# Nanobody variants against a Fusobacterium RNA 2'-phosphotransferase

The starting design is a 126-residue nanobody with no well-defined way of sitting on its target, the probable RNA 2'-phosphotransferase of Fusobacterium nucleatum subsp. nucleatum. All structures and binding changes here come from computer prediction, not from experiment.

Target: MDNDVKLGRFISLILRHKPETINLKLDKNGWANTKELIEKISKSGREIDFEILERIVNENNKKRYSFNEDKTKIRAVQGHSIEVNLELKEVVPPAILYHGTAFKTLESIKKEGIKKMSRQHVHLSADIETAKNVATRHSGKYIILEIDTEAMLKENYKFYLSENKVWLTDFVPSKFIKF

Starting nanobody: QVQLVESGGGLVQPGGSLRLSCAASGFTFSNYAMNWVRQPPGKGLEWVSGISANGKIKTYADSVEGRFTIIRDNDKKMVYLQMTSLKTEDTAVYYCAKDKYETVVGVFGPTDYDSEGQGTQVTVSS

A model of the two together, with the target as the first chain:
């Protein structure tokens, strides 16, 4: 496994889930001080400097991290299990979004809708191919659900778009899902 | 009472094309997703492609993506599989299959299907 991949997984753990692992403090918006992150990861015995960190941020296929303008701060762009305010602005979504998932979740989705679970947001896909890629991470049968976001907007549900182009909302009631 | 009748199979050379057809009866066709599955010689069933009840969602196994196209005509109660760039590993009996769930979006991949037809043989050989 590439060292950048291993380091990126550790950075994801820190910035999304457990900053206390290296005694790192995030602000209320999920930002960490870039120099402090580097220093504390290095102190944990992992080789890192700014050049390595910048490479990981810039070359990550899924664009999981973002620097602020002067690169003094860094955060994960989505996927937190800790409570952070990413300062996401409401965005009008396409009239239809998709949700790809394992077939075994279908009955619970019919009864309860799509819930954010341990994450801050429900994640939705802009197209069927992306939804299929998400769904096929599960072995076996999968489903791709169509979400009537236009109807959701009329009932004041809000949508956001992460920096890495993942559509986000708080909850999708079953009545807006085509089964 | 559900009936699925596949046709359009045959012998074709590698690189060739075939169009499989499936005529459906005995159920409200437009309410169900439809799938194609195949059984290669001496092997179990493998899922090939699926299409949602309204036809808007089409999915394909990785081995056929870019070469096969699934199409449905709800007025005629037909589902088709347009196959191009055929390879010897595409040799199989092809079945169309109705899922047991009435869903607009359908269920895809390996599954217990409610019904399958008698199948149509596709043989790709030089």
């Amino acid at each position: 496994m590439d060292n950048d991949v291993k380091l990126g997984r550790f950075i994801s753990l820190i910035l999304r889930h457990k900053p206390e692992t290296i005694n790192l403090k995030l602000d209320k918006n999920g930002w960490a001080n870039t120099k402090e992150l580097i220093e504390k990861i290095s102190k944990s015995g992992r080789e890192i400097d700014f050049e390595i960190l910048e490479r990981i941020v810039n070359e990550n296929n899924k664009k999981r991290y973002s620097f602020n303008e002067d690169k003094t701060k860094i955060r994960a762009v989505q996927g937190h299990s800790i409570e952070v305010n990413l300062e996401l602005k409401e965005v009008v979504p396409p009239a239809i979004l998709y949700h790809g998932t394992a077939f075994k979740t279908l009955e619970s989705i019919k009864k309860e809708g799509i819930k954010k679970m341990s994450r801050q947001h429900v994640h939705l896909s802009a197209d069927i191919e992306t939804a299929k890629n998400v769904a096929t991470r599960h072995s076996g049968k999968y489903i791709i659900l169509e979400i009537d976001t236009e109807a959701m907007l009329k009932e004041n549900y809000k949508f956001y778009l992460s920096e890495n182009k993942v559509w986000l909302t708080d909850f999708v009631p079953s009545k807006f899902i085509k089964f | 009472q559900v009936q699925l009748v596949e046709s359009g199979g045959g012998l074709v050379q590698p690189g060739g094309s075939l169009r499989l057809s499936c005529a459906a009866s005995g159920f409200t066709f437009s309410n169900y997703a439809m799938n194609w599955v195949r059984q290669p010689p001496g092997k179990g069933l493998e899922w090939v492609s699926g299409i949602s009840a309204n036809g808007k969602i089409k999915t394909y196994a990785d081995s056929v993506e870019g070469r096969f196209t699934i199409i449905r005509d709800n007025d005629k109660k037909m589902v088709y599989l347009q196959m191009t760039s055929l390879k010897t590993e595409d040799t199989a009996v092809y079945y169309c299959a109705k899922d047991k769930y009435e869903t607009v979006v359908g269920v895809f991949g390996p599954t217990d299907y409610d019904s399958e037809g008698q199948g149509t043989q596709v043989t790709v050989s030089s």

Numbering runs sequentially along each chain, with no antibody scheme. Each variant is made from, and compared with, the best design so far, called the template.

## The CDR2 and CDR3 loops

K56W replaces a CDR2 lysine that has no assignable partner in the starting design. Predicted binding stays just as poor. The large aromatic side chain leaves the placement unresolved, and the start remains the template.

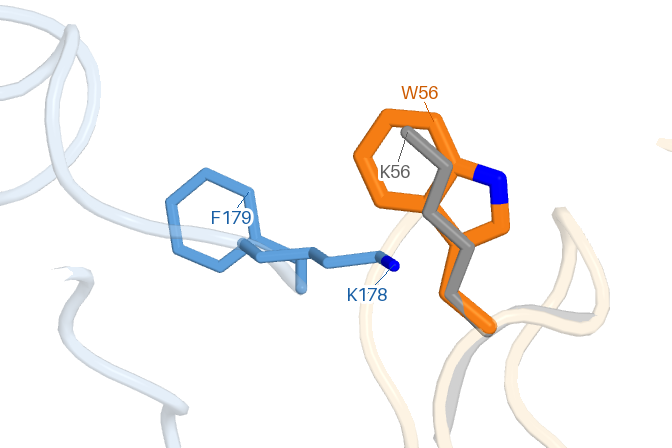
K56W near target K178 and F179, with the old side chain in gray, the new one in orange and target residues in blue. Each close-up shows one of several predicted models, with close polar atoms joined by dashes; only those that persist from model to model count as bonds in the text.

V105W enlarges a CDR3 valine, also without defined contacts. Predicted affinity is no better. Extra hydrophobic surface here still gives no reliable docking.

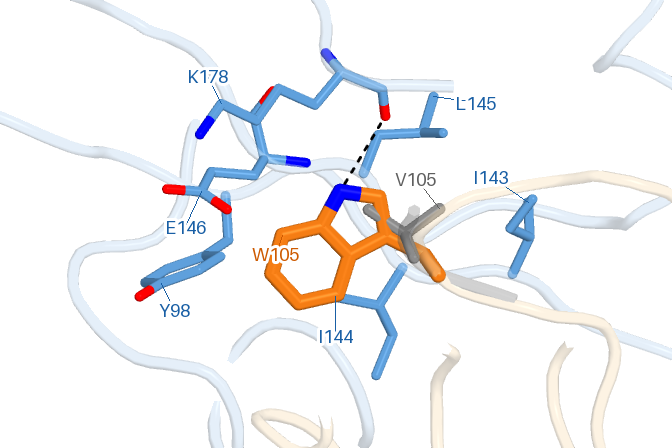
V105W with target Y98, I143, I144, L145, E146 and K178.

K56R exchanges the unplaced CDR2 lysine for another positive residue. Predicted affinity rises sharply, and this variant becomes the template. The nanobody now has a defined position, with R56 lying against target E146 and forming a salt bridge to it. Lysine has the same charge, so the advantage probably comes from arginine's reach and its flat guanidinium group, which can offer a carboxylate several hydrogen bonds.

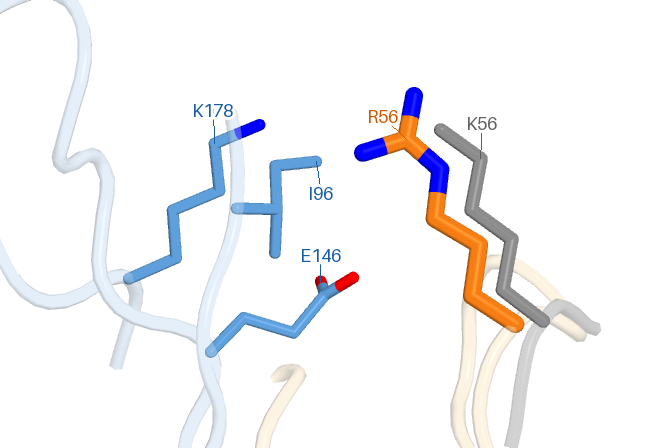
K56R with target I96, E146 and K178.

## Along CDR3

P110Y replaces a proline that only grazes target G140. The change is predicted to boost binding greatly and joins K56R in the template. Y110 rests against target K141, binder Y101 gains packing and a hydrogen bond with that same lysine, and binder T103 settles onto target L106. An aromatic ring suits the hydrocarbon stem of a lysine, and removing proline may also let the loop adjust.

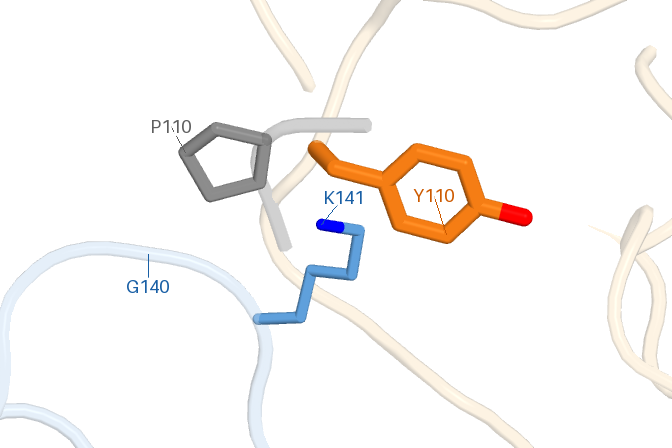
P110Y beside target G140 and K141.

T103S takes a methyl group from the binder threonine that contacts target L106. Predicted affinity holds about level, so the template keeps threonine. Serine scarcely reaches the leucine, and binder Y101 stops packing against target K141. Neither contact seems to contribute much.

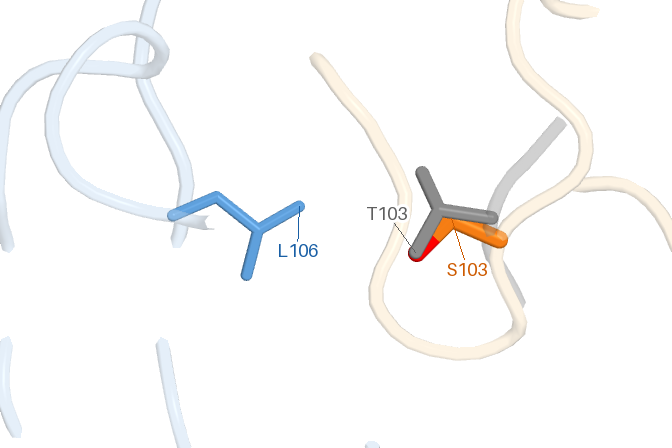
T103S beside target L106.

V105F puts a ring where the binder's valine nestles against target L145 and F179. Predicted affinity falls steeply. The nanobody no longer docks reliably, suggesting that this hydrophobic spot has room for a small branched side chain but not for phenylalanine.

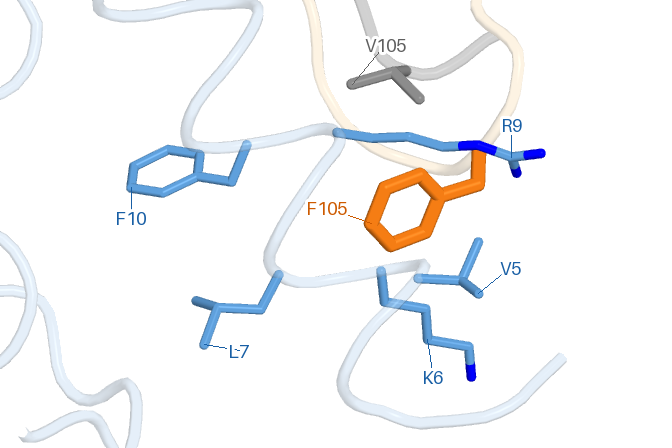
V105F, with the old binder overlaid on the new pose, near target V5, K6, L7, R9 and F10.

Y110A removes the ring that lies on target K141. This is predicted to diminish binding. Alanine still touches the lysine, and binder D112 gains a salt bridge to it, but binder Y101 loses its contacts there and binder T103 leaves target L106. The new charge pair apparently cannot make up for the ring's broad surface and its influence on the loop.

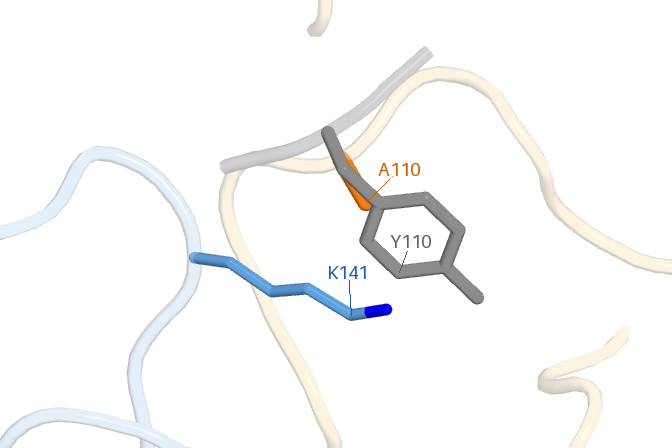
Y110A beside target K141.

Y110G strips away that same K141-facing side chain entirely. Here the drop in predicted affinity is large. Glycine only brushes target G140 and K141. Binder D99 gains a salt bridge to target K141, and binder V104 gains packing with target K178 and a backbone hydrogen bond with F179. Meanwhile, binder I57 and T59 lose their packing on target Y98 and Y142, respectively, and binder Y101 loses its hydrogen bond. A more flexible loop may be shifting the whole interface.

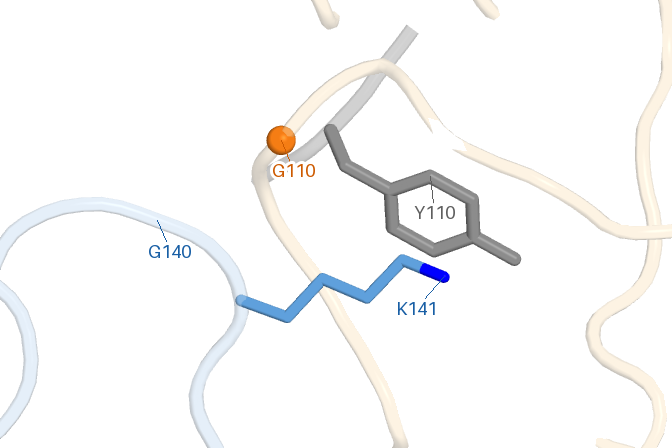
Y110G near target G140 and K141.

V107L lengthens a valine that sits against target F103 and K141. Predicted binding is much weaker. Leucine keeps both partners and binder V104 picks up target K178, but binder Y101 lets go of target K141, and the distant salt bridge from binder D62 to target K132 disappears. The longer, differently branched side chain probably fits only by nudging the nanobody out of position.

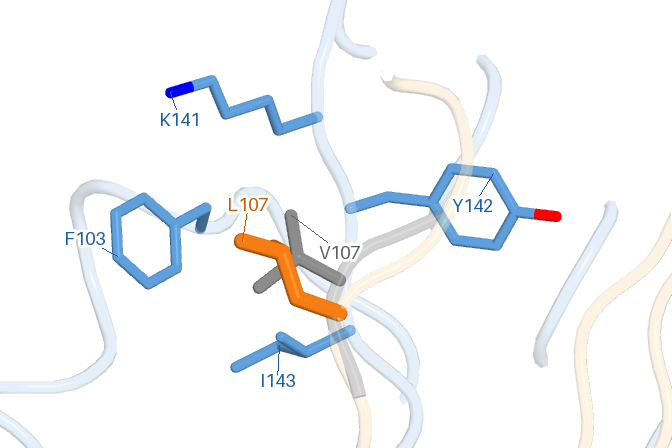
V107L with target F103, K141, Y142 and I143.

## The end of CDR2

K58W replaces a lysine that makes only glancing contact with target I128. Predicted affinity is essentially unchanged, and lysine stays. Tryptophan does pack against I128, but binder R56 loses packing on target E146, as does binder T103 on target L106. The gain and losses may cancel.

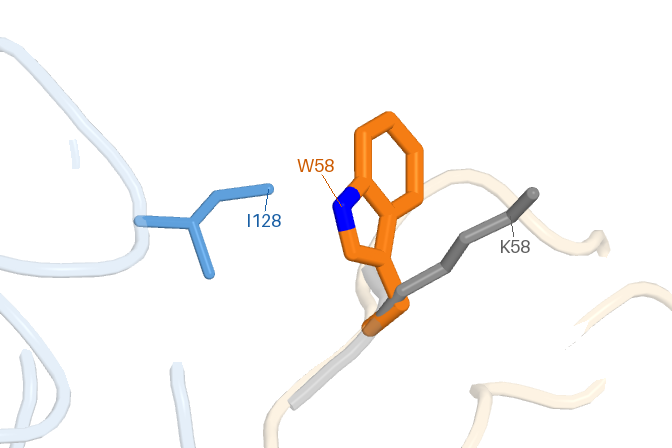
K58W beside target I128.

K58T puts a short, neutral residue at the same spot on the fringe of target I128. Again predicted binding hardly moves, and the template stands. Threonine is just as marginal a contact, and binder T103 comes off target L106. With three such different side chains performing alike, position 58 looks peripheral.

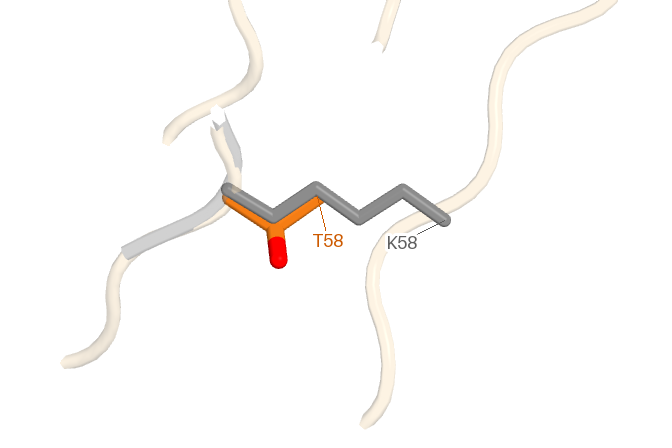
K58T, with no target residue close enough to draw.

## Around the target's strands and neighbouring helices

F108M changes a CDR3 residue that both packs against target Y142 and pairs with it through a backbone hydrogen bond. Predicted affinity plunges. No dependable placement remains. Methionine has the same backbone groups, so the rigid ring is probably what holds them in register with the target strand.

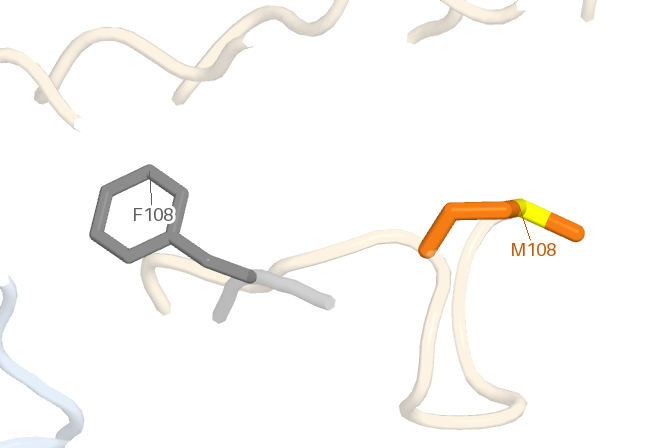
F108M, with the old binder overlaid on the new pose and no target residue close enough to draw.

I57L alters a CDR2 isoleucine surrounded by target Y98, I128, I144 and E146. The swap is predicted to diminish binding severely. The docking becomes uncertain even though size and hydrophobicity are conserved. This points to shape: isoleucine branches next to the backbone, which may both fill this recess and steady the binder's strand.

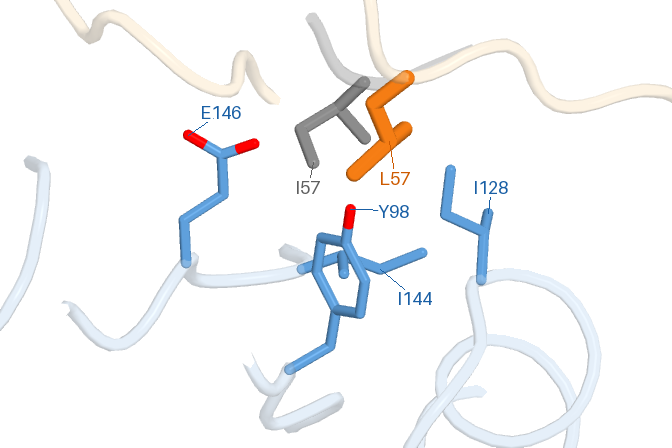
I57L among target Y98, I128, I144 and E146.

Y101M replaces the CDR3 tyrosine that leans on target F103 and K141 and hydrogen-bonds to the latter. There is little change in predicted affinity, and tyrosine is retained. Methionine keeps only the contact with target F103, while binder R56 and T103 lose packing on target E146 and L106. The Y101 hydrogen bond thus seems dispensable, and its loss alone is unlikely to explain the results at binder positions 107 and 110.

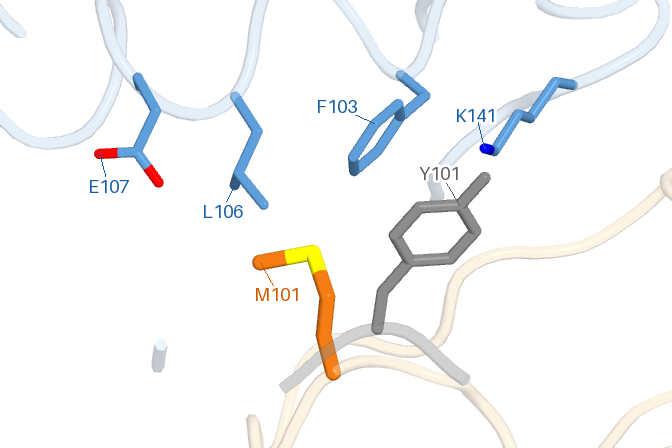
Y101M with target F103, L106, E107 and K141.

V104S puts a small polar residue in place of a CDR3 valine resting on target F179, the last residue of that chain. Predicted affinity rises slightly, and the change enters the template. Serine trades the packing for a hydrogen bond to the backbone of F179. A hydroxyl may suit the polar chain end a little better, though the margin is small.

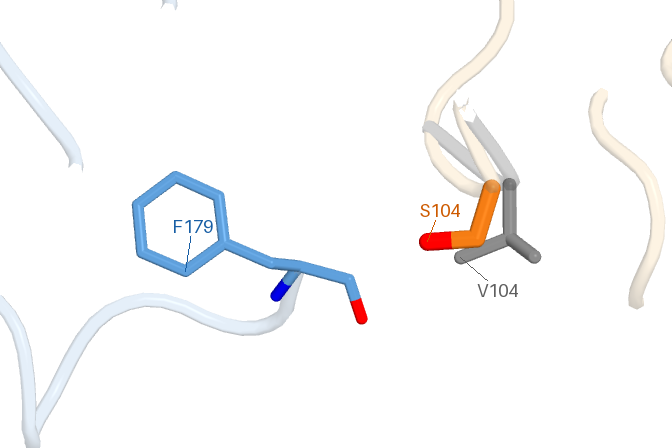
V104S beside target F179.

## CDR2 and its flank

T59W enlarges a threonine that lies against target Y142 and hydrogen-bonds to it. A steep fall in predicted affinity follows. The nanobody loses its defined position, probably because the indole is too bulky for this close approach and cannot reproduce the threonine's hydrogen bond.

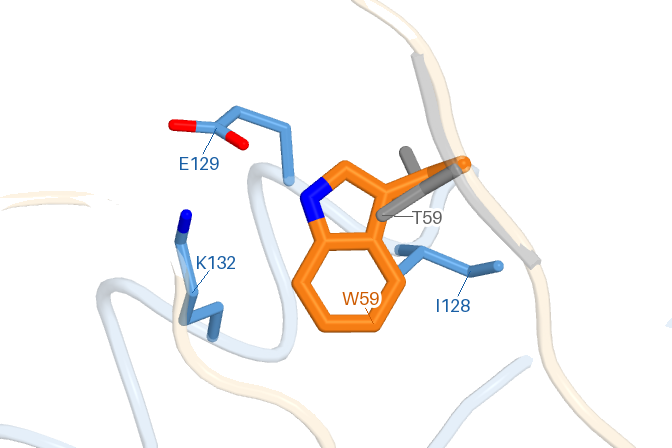
T59W, with the old binder overlaid on the new pose, near target I128, E129 and K132.

R56H replaces the arginine that packs and forms a salt bridge with target E146, close to the like charge of target K178. Predicted affinity falls. Histidine hydrogen-bonds to both residues, but the salt bridge is gone. Binder I57 loses its contact with target E146, and binder T59 moves from target Y142 to I144. The shorter, mostly neutral ring seems a partial substitute that pulls its neighbours out of place.

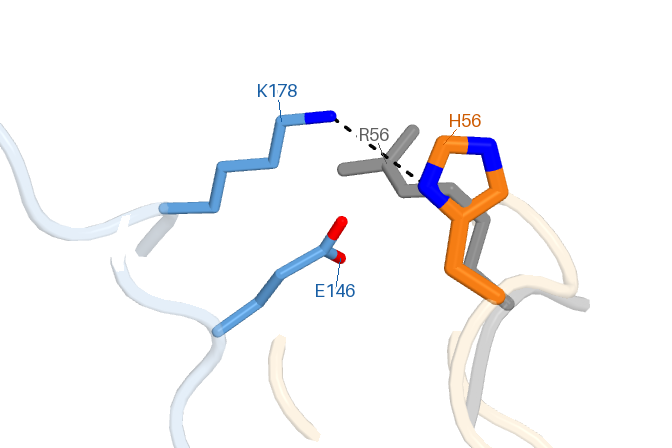
R56H with target E146 and K178.

R56L swaps that same partner of target E146 for a pure hydrocarbon. This is predicted to diminish binding greatly. No clear docking survives. Leucine offers the glutamate neither charge nor hydrogen bonds, and together with the lysine, tryptophan and histidine results, this suggests that the site needs well-placed hydrogen-bond donors, ideally with a positive charge.

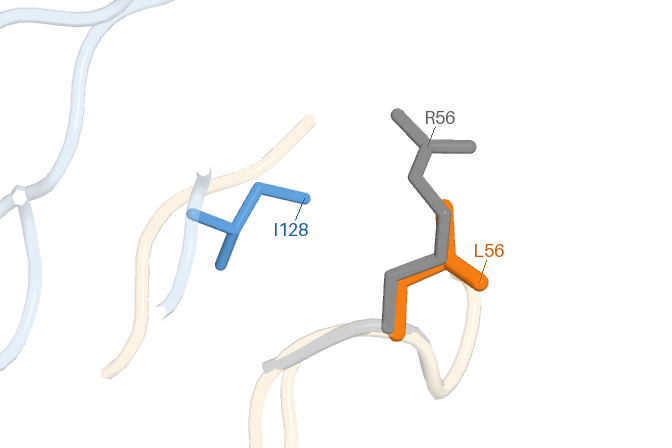
R56L, with the old binder overlaid on the new pose, near target I128.

## The whole interface

The best design is K56R/V104S/P110Y, with a confidently modelled interface and far higher predicted affinity than the start.

Final nanobody: QVQLVESGGGLVQPGGSLRLSCAASGFTFSNYAMNWVRQPPGKGLEWVSGISANGRIKTYADSVEGRFTIIRDNDKKMVYLQMTSLKTEDTAVYYCAKDKYETSVGVFGYTDYDSEGQGTQVTVSS

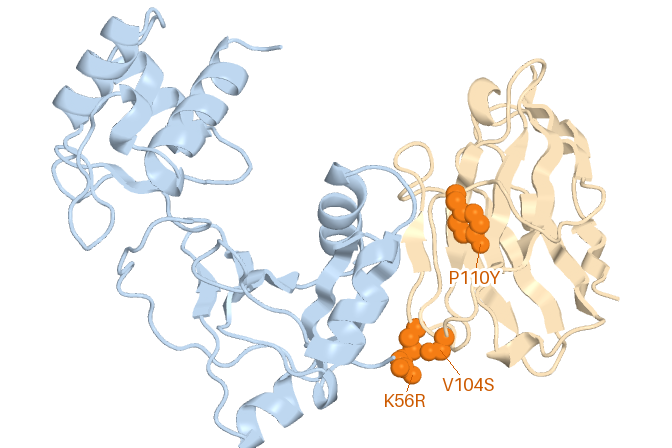
The final complex, with the target in pale blue, the binder in pale orange and the K56R/V104S/P110Y side chains as orange spheres.

The predictions favor a binder that grips the target's stretch from K141 to E146 with both CDR2 and CDR3. On the CDR2 side, that means arginine at 56 for target E146, isoleucine at 57 for the recess around target Y98, I128 and I144, and a small polar threonine at 59 for target Y142. Binder Y60 and D62 add polar contacts to target K132, though neither is varied here.

In CDR3, the predictions favor compact valines at 105 and 107, phenylalanine at 108 against target Y142, and tyrosine at 110 along target K141. Serine at 104 gives a slight predicted edge, while binder positions 58, 101 and 103 tolerate the substitutions tried.

The changes to avoid are added bulk at binder positions 59, 105 and 107, loss of the rings at 108 and 110, and replacement of R56. Even conservative swaps need care, since lysine versus arginine at 56, and leucine at 57 or 107, each make a large predicted difference.